The target is Immunity protein 40 from Rhodanobacteraceae, possibly a single domain of it.

Target sequence: MSLPSPFLNWVRHRGVSVMDAFGTEDVALDAEDAIEAAQLLADTGVAVLGGDVFFRTAQGFELAYANWCSNPRPGENAAAYAARSIRETCDYIRDFPIRPDRTAIFALVVSEVF

Starting nanobody (VHH), numbered sequentially along the chain: AVQLQASGGGFVQPGGSLRLSCAASGFTFRRSAIGWFRQAPGKEREFVSAIIVMVGITYYADSVKGRFTISRDNSKNTVYLQMNSLRAEDTATYYCAREASTIIYGIYSPESYDVWGQGTQVTVSS

Folding the sequences together gives this model.
Amino acid sequence: MSLPSPFLNWVRHRGVSVMDAFGTEDVALDAEDAIEAAQLLADTGVAVLGGDVFFRTAQGFELAYANWCSNPRPGENAAAYAARSIRETCDYIRDFPIRPDRTAIFALVVSEVF
Amino acid sequence: AVQLQASGGGFVQPGGSLRLSCAASGFTFRRSAIGWFRQAPGKEREFVSAIIVMVGITYYADSVKGRFTISRDNSKNTVYLQMNSLRAEDTATYYCAREASTIIYGIYSPESYDVWGQGTQVTVSS
Repeated sequence: MSLPSPFLNWVRHRGVSVMDAFGTEDVALDAEDAIEAAQLLADTGVAVLGGDVFFRTAQGFELAYANWCSNPRPGENAAAYAARSIRETCDYIRDFPIRPDRTAIFALVVSEVF
Repeated sequence: AVQLQASGGGFVQPGGSLRLSCAASGFTFRRSAIGWFRQAPGKEREFVSAIIVMVGITYYADSVKGRFTISRDNSKNTVYLQMNSLRAEDTATYYCAREASTIIYGIYSPESYDVWGQGTQVTVSS
């Protein structure tokens, strides 16, 4: 497995499965843990392509109907794209509105970039 | 249940065109990489093309670059492979496959794809 072990270990340790709630194999992290996960990819050749937002409530998981992605730009090399995608992911998560009755959790989609 | 349905194969003369479709159900399409592979009798399954659905990044085998175009329609949860300038060597059973949704890695390797559709036959002959 060529993906960075610190990232994989963090997601396995901190992540929660949303499989039972939404029928997906996604693992989601709260804001602080998702930012840490994205930062663990810095300088690894892996980009955060985007992600999806869910809410954890007293009744379980709900869709937040929110997502983001970072599209590659013309002339942008792989390292520059990966770095920008991490910054944009962290900015998105930091700016996501806080609601008192639910906690936002974030599922990242990551990929090596060429 | 996670399912992929490949269709659009057929019999065509050299130089002709076909459009394959891969319809997806039972998983989050946006978060997927969808790949096309092909297998001729007596040969190993080989990579043809792939698309990362979320951002639209496309990949092609060298043997098909310039002739094949992969695309997506998010409203129909479907990936298309437009195959132009077909040659006898393109004759094969074509399979579409999905790579795991949280980590997109090994786009060229069949081992990285965990869900496979039924094949659709493409035959290029005069």

Every structure and binding outcome here comes from computation, with nothing measured in a lab.

What does Met54Ile + Tyr105Val + Asp114Gly do to the starting nanobody?

Prediction: The candidate ranks higher and becomes the running best. In the binder's CDR2 loop, Ile54 covers the same target patch as methionine did, Leu49, Gly50, Cys69 and Val109, with a branched and less flexible side chain. In CDR3, Val105 keeps contact with target Leu3 but lets go of Ser2, while Gly114 removes a negative charge that sat near target Glu25.

Elsewhere, binder Thr102 gains a hydrogen bond to the backbone of target Leu108 and settles against Val109, while binder Ile104 loses a hydrogen bond to target Ser111. Firmer packing and less repulsion are both plausible benefits, but the substitutions arrive together and cannot be credited separately.

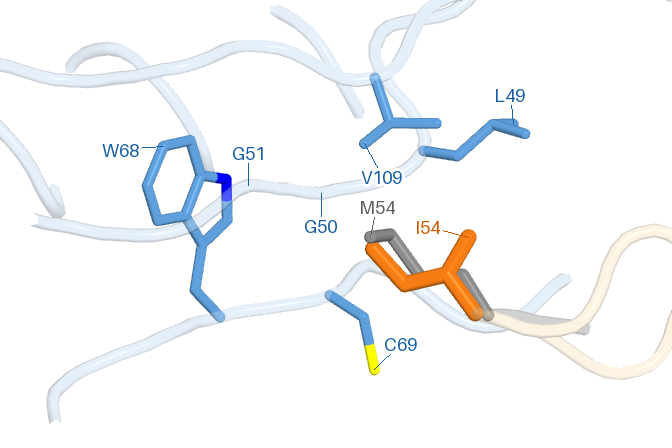
Met54Ile, with the old side chain in gray, the new one in orange, and target residues including Leu49, Gly50, Cys69 and Val109 in blue. The close-ups each come from a single predicted structure, whose polar contacts are dashed; the text goes by what most predictions agree on, which may be fewer bonds.

How does Tyr108Arg fare in CDR3?

Prediction: Predicted binding is stronger, and Arg108 is carried forward. Neither tyrosine nor arginine makes a lasting contact with the target here. The new contacts appear elsewhere, between binder Val55 and target Cys69 and between binder Ile103 and target Phe7. An effect on loop shape or overall charge is possible, though no direct interaction explains the gain.

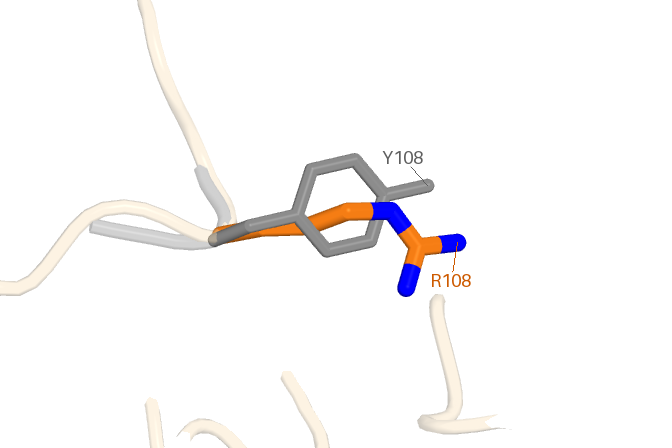
Tyr108Arg, with no target residue near enough to draw.

What about Pro110Ala, further along the same loop?

Prediction: The ranking is about the same, so the running best keeps Pro110. Neither residue engages the target. Proline restricts the backbone far more than alanine does, but that restraint seems to matter little at this spot.

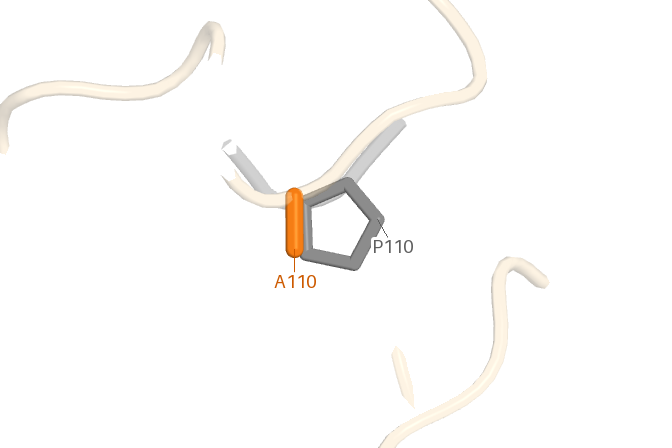
Pro110Ala, with the target out of drawing range.

What happens with Thr28Tyr in CDR1?

Prediction: This candidate ranks far lower and is dropped. Binder Thr28 forms a hydrogen bond with target Asp20, whereas tyrosine gives that up and rests against target Thr24. Binder Thr102 picks up contact with target Asp26, but binder Ile103 parts from target Phe7. The likely reading is that a small hydroxyl-bearing side chain suits this acidic edge, and tyrosine holds its hydroxyl too far out to do the same job.

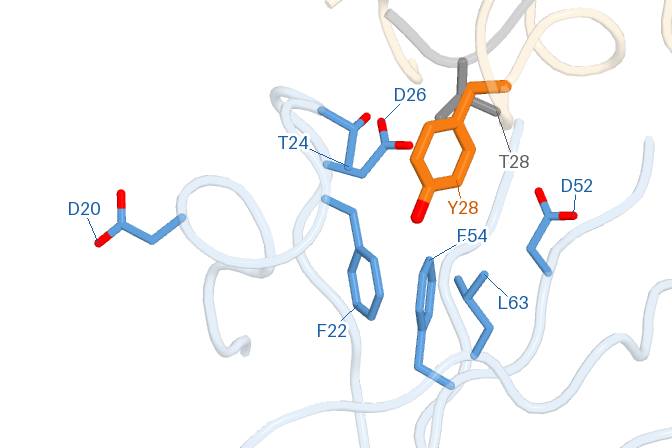
Thr28Tyr among target residues including Asp20, Phe22, Thr24 and Asp26.

Where does Ile54Met + Arg108Tyr, which restores two starting residues, leave the design?

Prediction: Predicted binding is much weaker, so Ile54 and Arg108 stay. Met54 still lies against target Leu49, Gly50, Cys69 and Val109, and binder position 108 still has no regular partner. The visible loss is the contact between binder Val55 and target Cys69, which first appeared with Arg108. The drop is larger than the earlier gain from Arg108 alone, hinting that Ile54 also contributes.

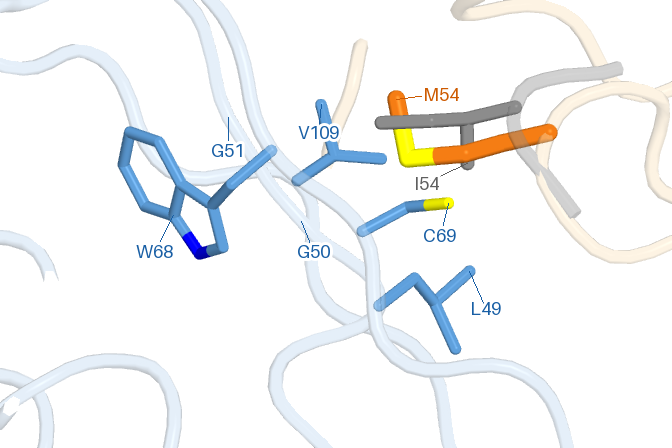
Ile54Met beside target Leu49, Gly50, Cys69 and Val109.

How does Ser32Ala + Ser101Thr + Gly106Asn compare?

Prediction: It comes out roughly level, and the running best is unchanged. Binder positions 32 and 101 have no consistent target contact before or after. Gly106 only grazes target Glu112, while Asn106 forms a hydrogen bond to the backbone of target Met1. A bond to a chain end, which is often mobile and exposed to water, may be worth little.

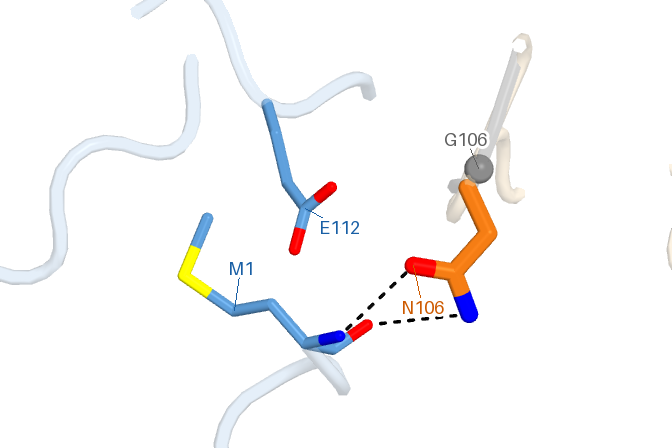
Gly106Asn with target Met1 and Glu112.

What does Ile54Phe do in CDR2?

Prediction: The candidate ranks far lower, and isoleucine remains. Ile54 fits against target Leu49, Gly50, Cys69 and Val109, but with phenylalanine the nanobody can no longer be placed reliably on the target. Both residues are hydrophobic, so shape is the probable cause: a broad, rigid ring may not fit the space over target Gly50.

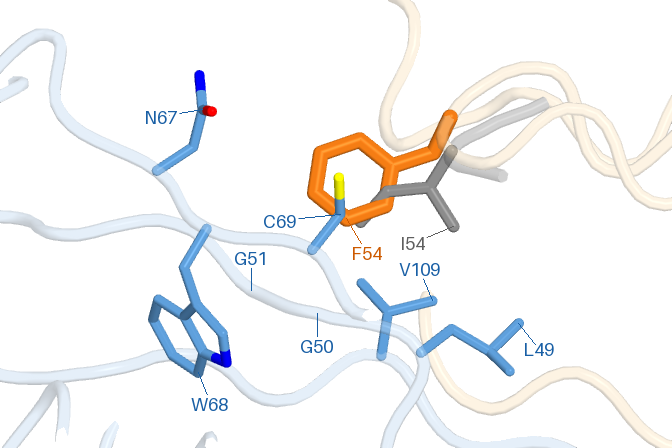
Ile54Phe with target residues including Leu49, Gly50, Cys69 and Val109.

And Ser32Ala on its own?

Prediction: Predicted binding is essentially unchanged, and Ser32 is kept. This CDR1 position makes no persistent target contact with either side chain. Its hydroxyl appears dispensable, in line with the level result when the same substitution came as part of a group.

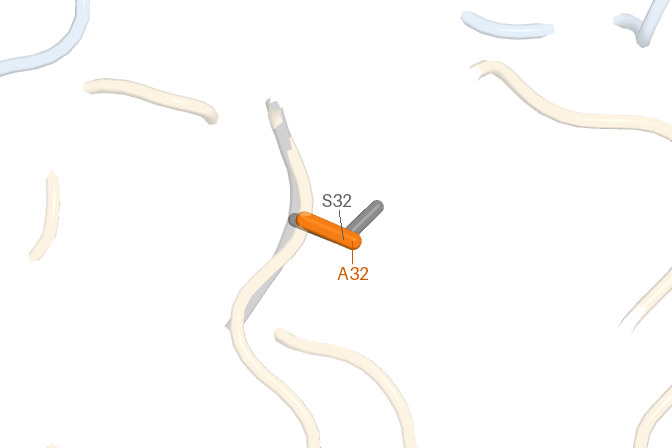
Ser32Ala, with no target residue close enough to show.

What comes of Arg30His + Ile54Leu?

Prediction: The pair ranks far lower and is discarded. Binder Arg30 forms a salt bridge with target Asp52, hydrogen-bonds to the backbones of Gly51 and Trp68, and both bonds to and lies against Asn67. The shorter, mostly neutral histidine keeps only Asp52, through a hydrogen bond and packing.

Leu54 touches the same target residues as isoleucine, yet binder Val55 loses target Cys69 and binder Ile104 stops resting on target Ser111. Binder Thr102 gains contact with target Asp26. The dismantled arginine network is the obvious suspect, although leucine's different branching could share the blame.

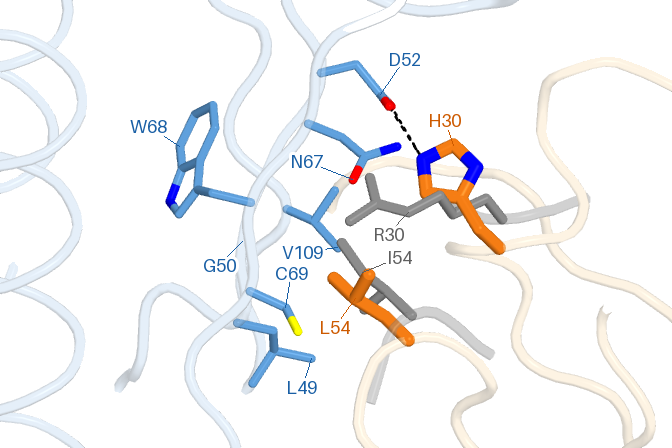
Arg30His + Ile54Leu near target Leu49, Asp52, Asn67, Trp68 and Cys69.

How does Arg30Lys + Ile54Val + Ile103Val turn out?

Prediction: Predicted binding is far weaker, and none of these substitutions is kept. No trustworthy bound arrangement emerges, so only the old contacts offer clues. Lysine retains the charge of Arg30 but lacks its flat, multi-pronged hydrogen-bonding group. Each valine removes a carbon from a packed side chain, one by target Leu49 and Val109, the other where binder Ile103 meets target Leu3, Phe7, Leu8 and Val110. Conservative changes may add up, or one may dominate.

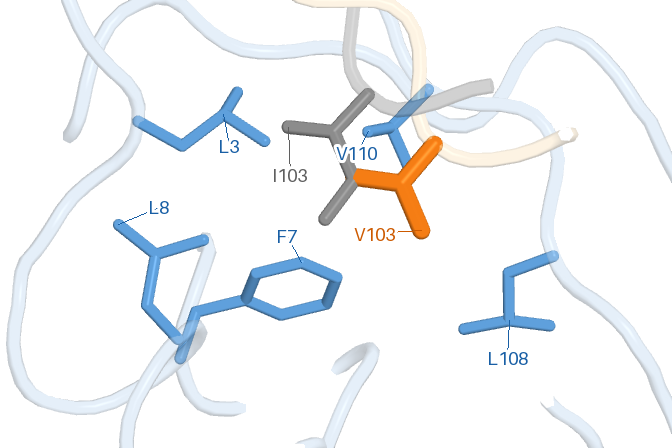
Ile103Val with target Leu3, Phe7, Leu8, Leu108 and Val110.

What is the effect of Glu99Tyr + Ser101Thr in CDR3?

Prediction: This candidate ranks higher, and both substitutions join the running best. Neither position holds a steady contact with the target before or after, but binder Val105 now leans on target Glu112. The pair may help shape the loop, and removing a negative charge may suit an acidic target surface. Ser101Thr was earlier part of a level candidate, which hints at Tyr99 without isolating it.

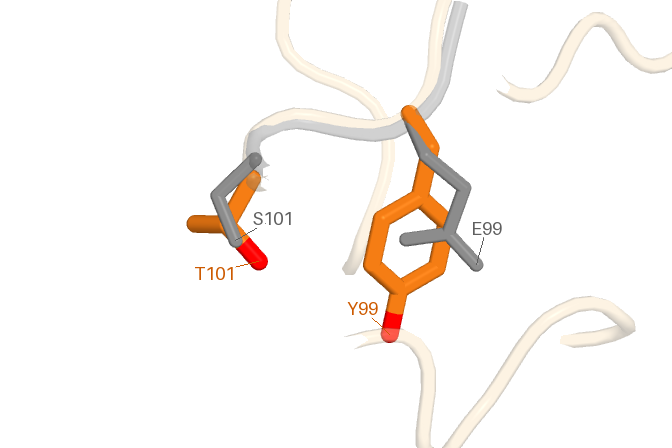
Glu99Tyr + Ser101Thr, with no target residue within drawing distance.

What if Val105Tyr brings back the starting residue at that position?

Prediction: The ranking hardly moves, and Val105 stays. Valine touches only target Glu112. Tyrosine spreads across target Met1, Ser2, Leu3, Val46 and Glu112 and hydrogen-bonds to the backbones of Met1 and Ser2, while binder Arg30 loses its hydrogen bond to target Asn67. As with Asn106, extra contact with the target's N-terminus brings no net gain, perhaps because pinning down a flexible end has its own cost.

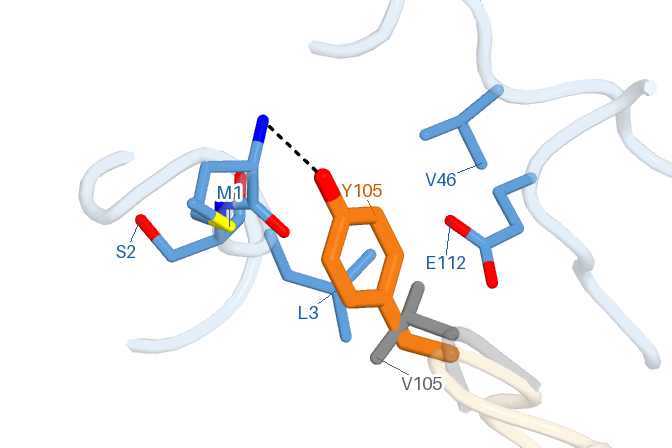
Val105Tyr with target Met1, Ser2, Leu3, Val46 and Glu112.

Where does Arg30Phe + Val55Asn + Thr102Trp land?

Prediction: It ranks far lower and is set aside. The complex has no dependable predicted arrangement, and each substitution offers a possible reason. Phenylalanine cannot reproduce the salt bridge and hydrogen bonds of Arg30. Asparagine puts a polar group where Val55 meets target Leu49 and Cys69. Tryptophan adds great bulk where Thr102 tucks against target Val109 and bonds to the backbones of Leu108 and Val110.

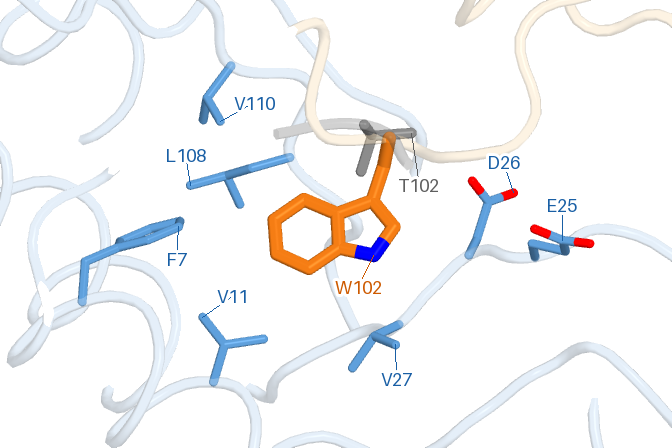
Thr102Trp among target residues including Phe7, Asp26, Leu108 and Val110.

How does the design respond to Ile104Glu?

Prediction: Predicted binding is much weaker, so Ile104 is retained. In the running best, its backbone pairs with those of target Val110 and Glu112, and it also hydrogen-bonds to and rests against target Ser111. Glutamate could in principle make the same backbone bonds, yet the candidate finds no convincing position on the target. The side chain evidently matters, perhaps because a negative charge is costly to shield from water and sits close to target Glu112.

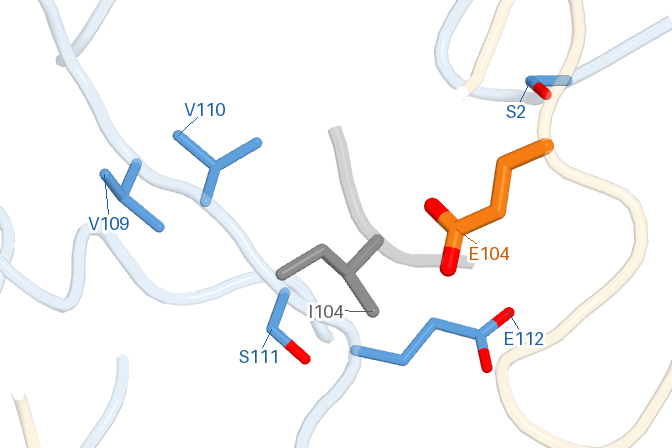
Ile104Glu laid onto the earlier design's pose, with target Ser2, Val109, Val110, Ser111 and Glu112.

What does Tyr59Arg change in CDR2?

Prediction: The two designs rank about equally, and Tyr59 remains. Tyrosine skims target Ser111 and Glu112, while arginine brushes Glu112 and Phe114 without forming a salt bridge. Binder Val55 gains contact with target Pro72 as binder Ile103 loses target Leu8. Simply placing a positive charge near an acidic residue at the rim does not seem to be enough.

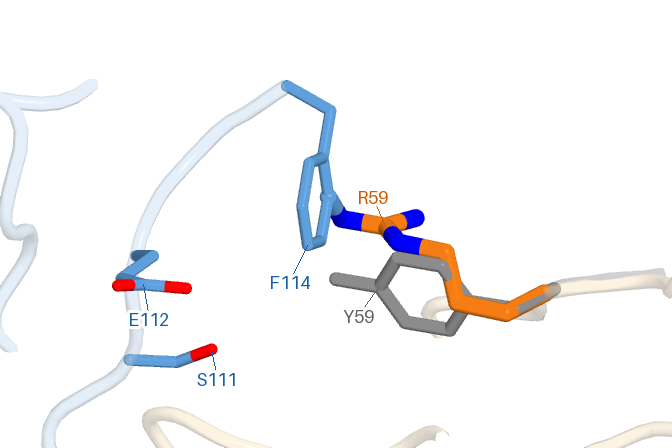
Tyr59Arg beside target Ser111, Glu112 and Phe114.

What follows from Ile57Leu + Ile103Asn + Gly106Leu?

Prediction: The candidate ranks far lower and is not adopted. Its placement is too uncertain to read new contacts. Beforehand, binder Ile57 sits on target Pro72, Gly106 just reaches target Glu112, and Ile103 nestles among target Phe7, Leu8 and Val110. A polar amide in that oily cluster is a likely problem, though the two leucines cannot be cleared.

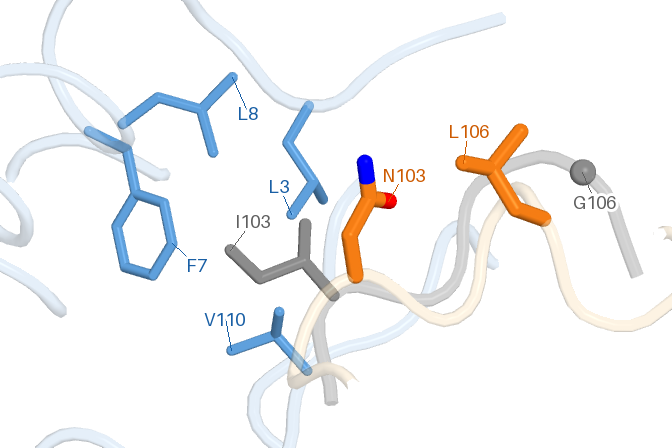
Ile103Asn + Gly106Leu with target Leu3, Phe7, Leu8 and Val110.

How about Ile57Val + Ile104Asn?

Prediction: Predicted binding is far weaker, and both isoleucines stay. Binder position 57 trades target Pro72 for Phe114. Asn104 preserves the interactions with target Val110 and Ser111 and adds a bond to the Val110 backbone, but the backbone pairing with Glu112 disappears. Binder Arg30 also loses its hydrogen bond to target Asn67, and binder Val55 its contact with target Cys69. Taken with Ile104Glu, this suggests that position 104 prefers a nonpolar side chain, although Val57 may contribute.

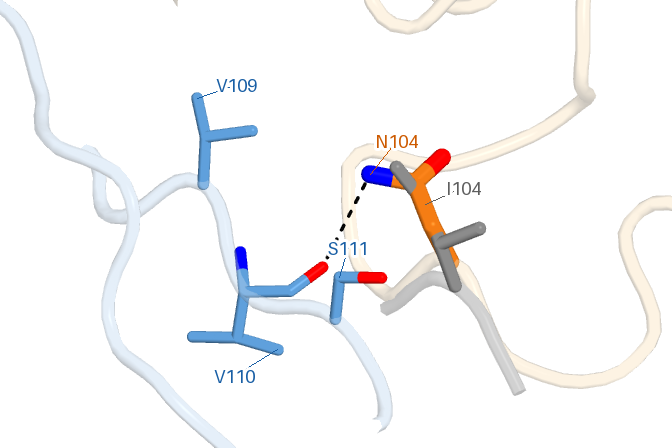
Ile104Asn alongside target Val109, Val110 and Ser111.

What is the result of Arg30Tyr + Ile57Leu + Val105Leu?

Prediction: It ranks lower, leaving the running best in place. Tyr30 makes only glancing contact with target Asp52 and Asn67, in place of arginine's salt bridge and hydrogen bonds. Leu57 shifts from target Pro72 to Leu49, and Leu105 reaches target Pro4, Leu8 and Val46 as well as Glu112. Binder Ile104 loses its backbone bond to target Glu112. The added hydrophobic contact apparently fails to make up for the lost polar interactions.

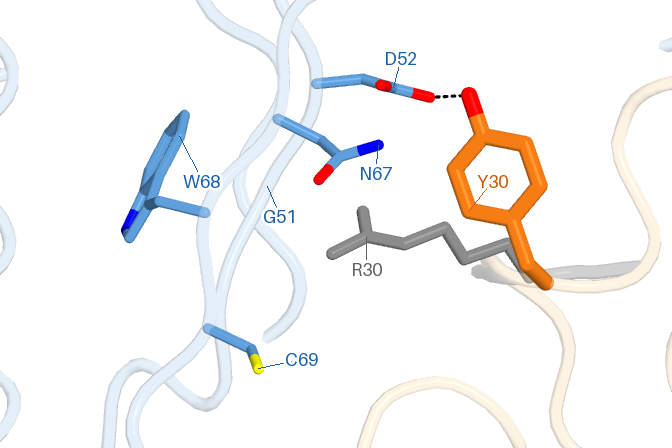
Arg30Tyr with target Gly51, Asp52, Asn67, Trp68 and Cys69.

How does Ile103Leu compare with the running best?

Prediction: Predicted binding is about the same, and Ile103 is kept. Leucine holds on to target Phe7 and Val110 and exchanges Leu8 for Leu3, while binder Val105 gains contact with target Met1. This hydrophobic cluster seems to accept different branching when size and chemistry are preserved.

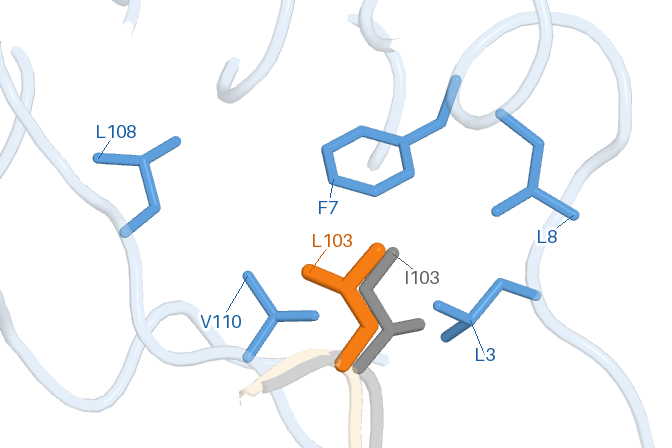
Ile103Leu amid target Leu3, Phe7, Leu8, Leu108 and Val110.

The best design overall carries Met54Ile + Glu99Tyr + Ser101Thr + Tyr105Val + Tyr108Arg + Asp114Gly. It ranks far higher than the starting nanobody, and its interface is predicted with confidence.

Final sequence: AVQLQASGGGFVQPGGSLRLSCAASGFTFRRSAIGWFRQAPGKEREFVSAIIVIVGITYYADSVKGRFTISRDNSKNTVYLQMNSLRAEDTATYYCARYATTIIVGIRSPESYGVWGQGTQVTVSS

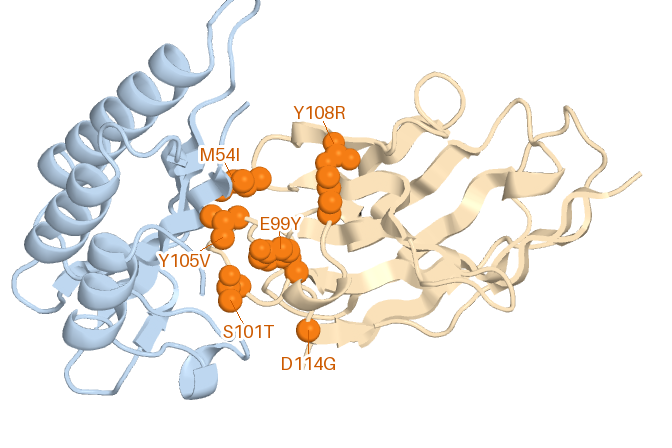
The final complex, with the target in pale blue, the binder in pale orange, and side chains that differ from the start as orange spheres.

In CDR1, the predictions favor positive, hydrogen-bonding side chains facing the target's acidic residues. Binder Arg30 ties together target Asp52, Asn67 and the backbones of Gly51 and Trp68, while binder Arg31, never varied, forms salt bridges with target Asp26 and Asp52. Every candidate that replaces Arg30 ranks lower, though always with other substitutions present. At binder position 28, threonine is strongly preferred to tyrosine.

In CDR2, they favor aliphatic side chains, with binder Ile52, Ile54, Val55 and Ile57 covering target Leu49, Gly50, Cys69, Pro72 and Val109. Isoleucine is the best-supported choice at 54, and phenylalanine is one to avoid.

In CDR3, they favor backbone pairing of binder Thr102 and Ile104 with the target strand from Leu108 to Glu112, and isoleucine or leucine at 103 against target Phe7 and Val110. Candidates with a bulky residue at 102, or a polar or acidic one at 103 or 104, rank far lower. Away from direct contact, Arg108 helps, and the other improved candidates each remove an acidic residue from this loop. Extra contacts with the target's N-terminus bring no clear gain, so the predictions favor keeping the arginine network, aliphatic packing and strand pairing intact while adjusting the loop around them.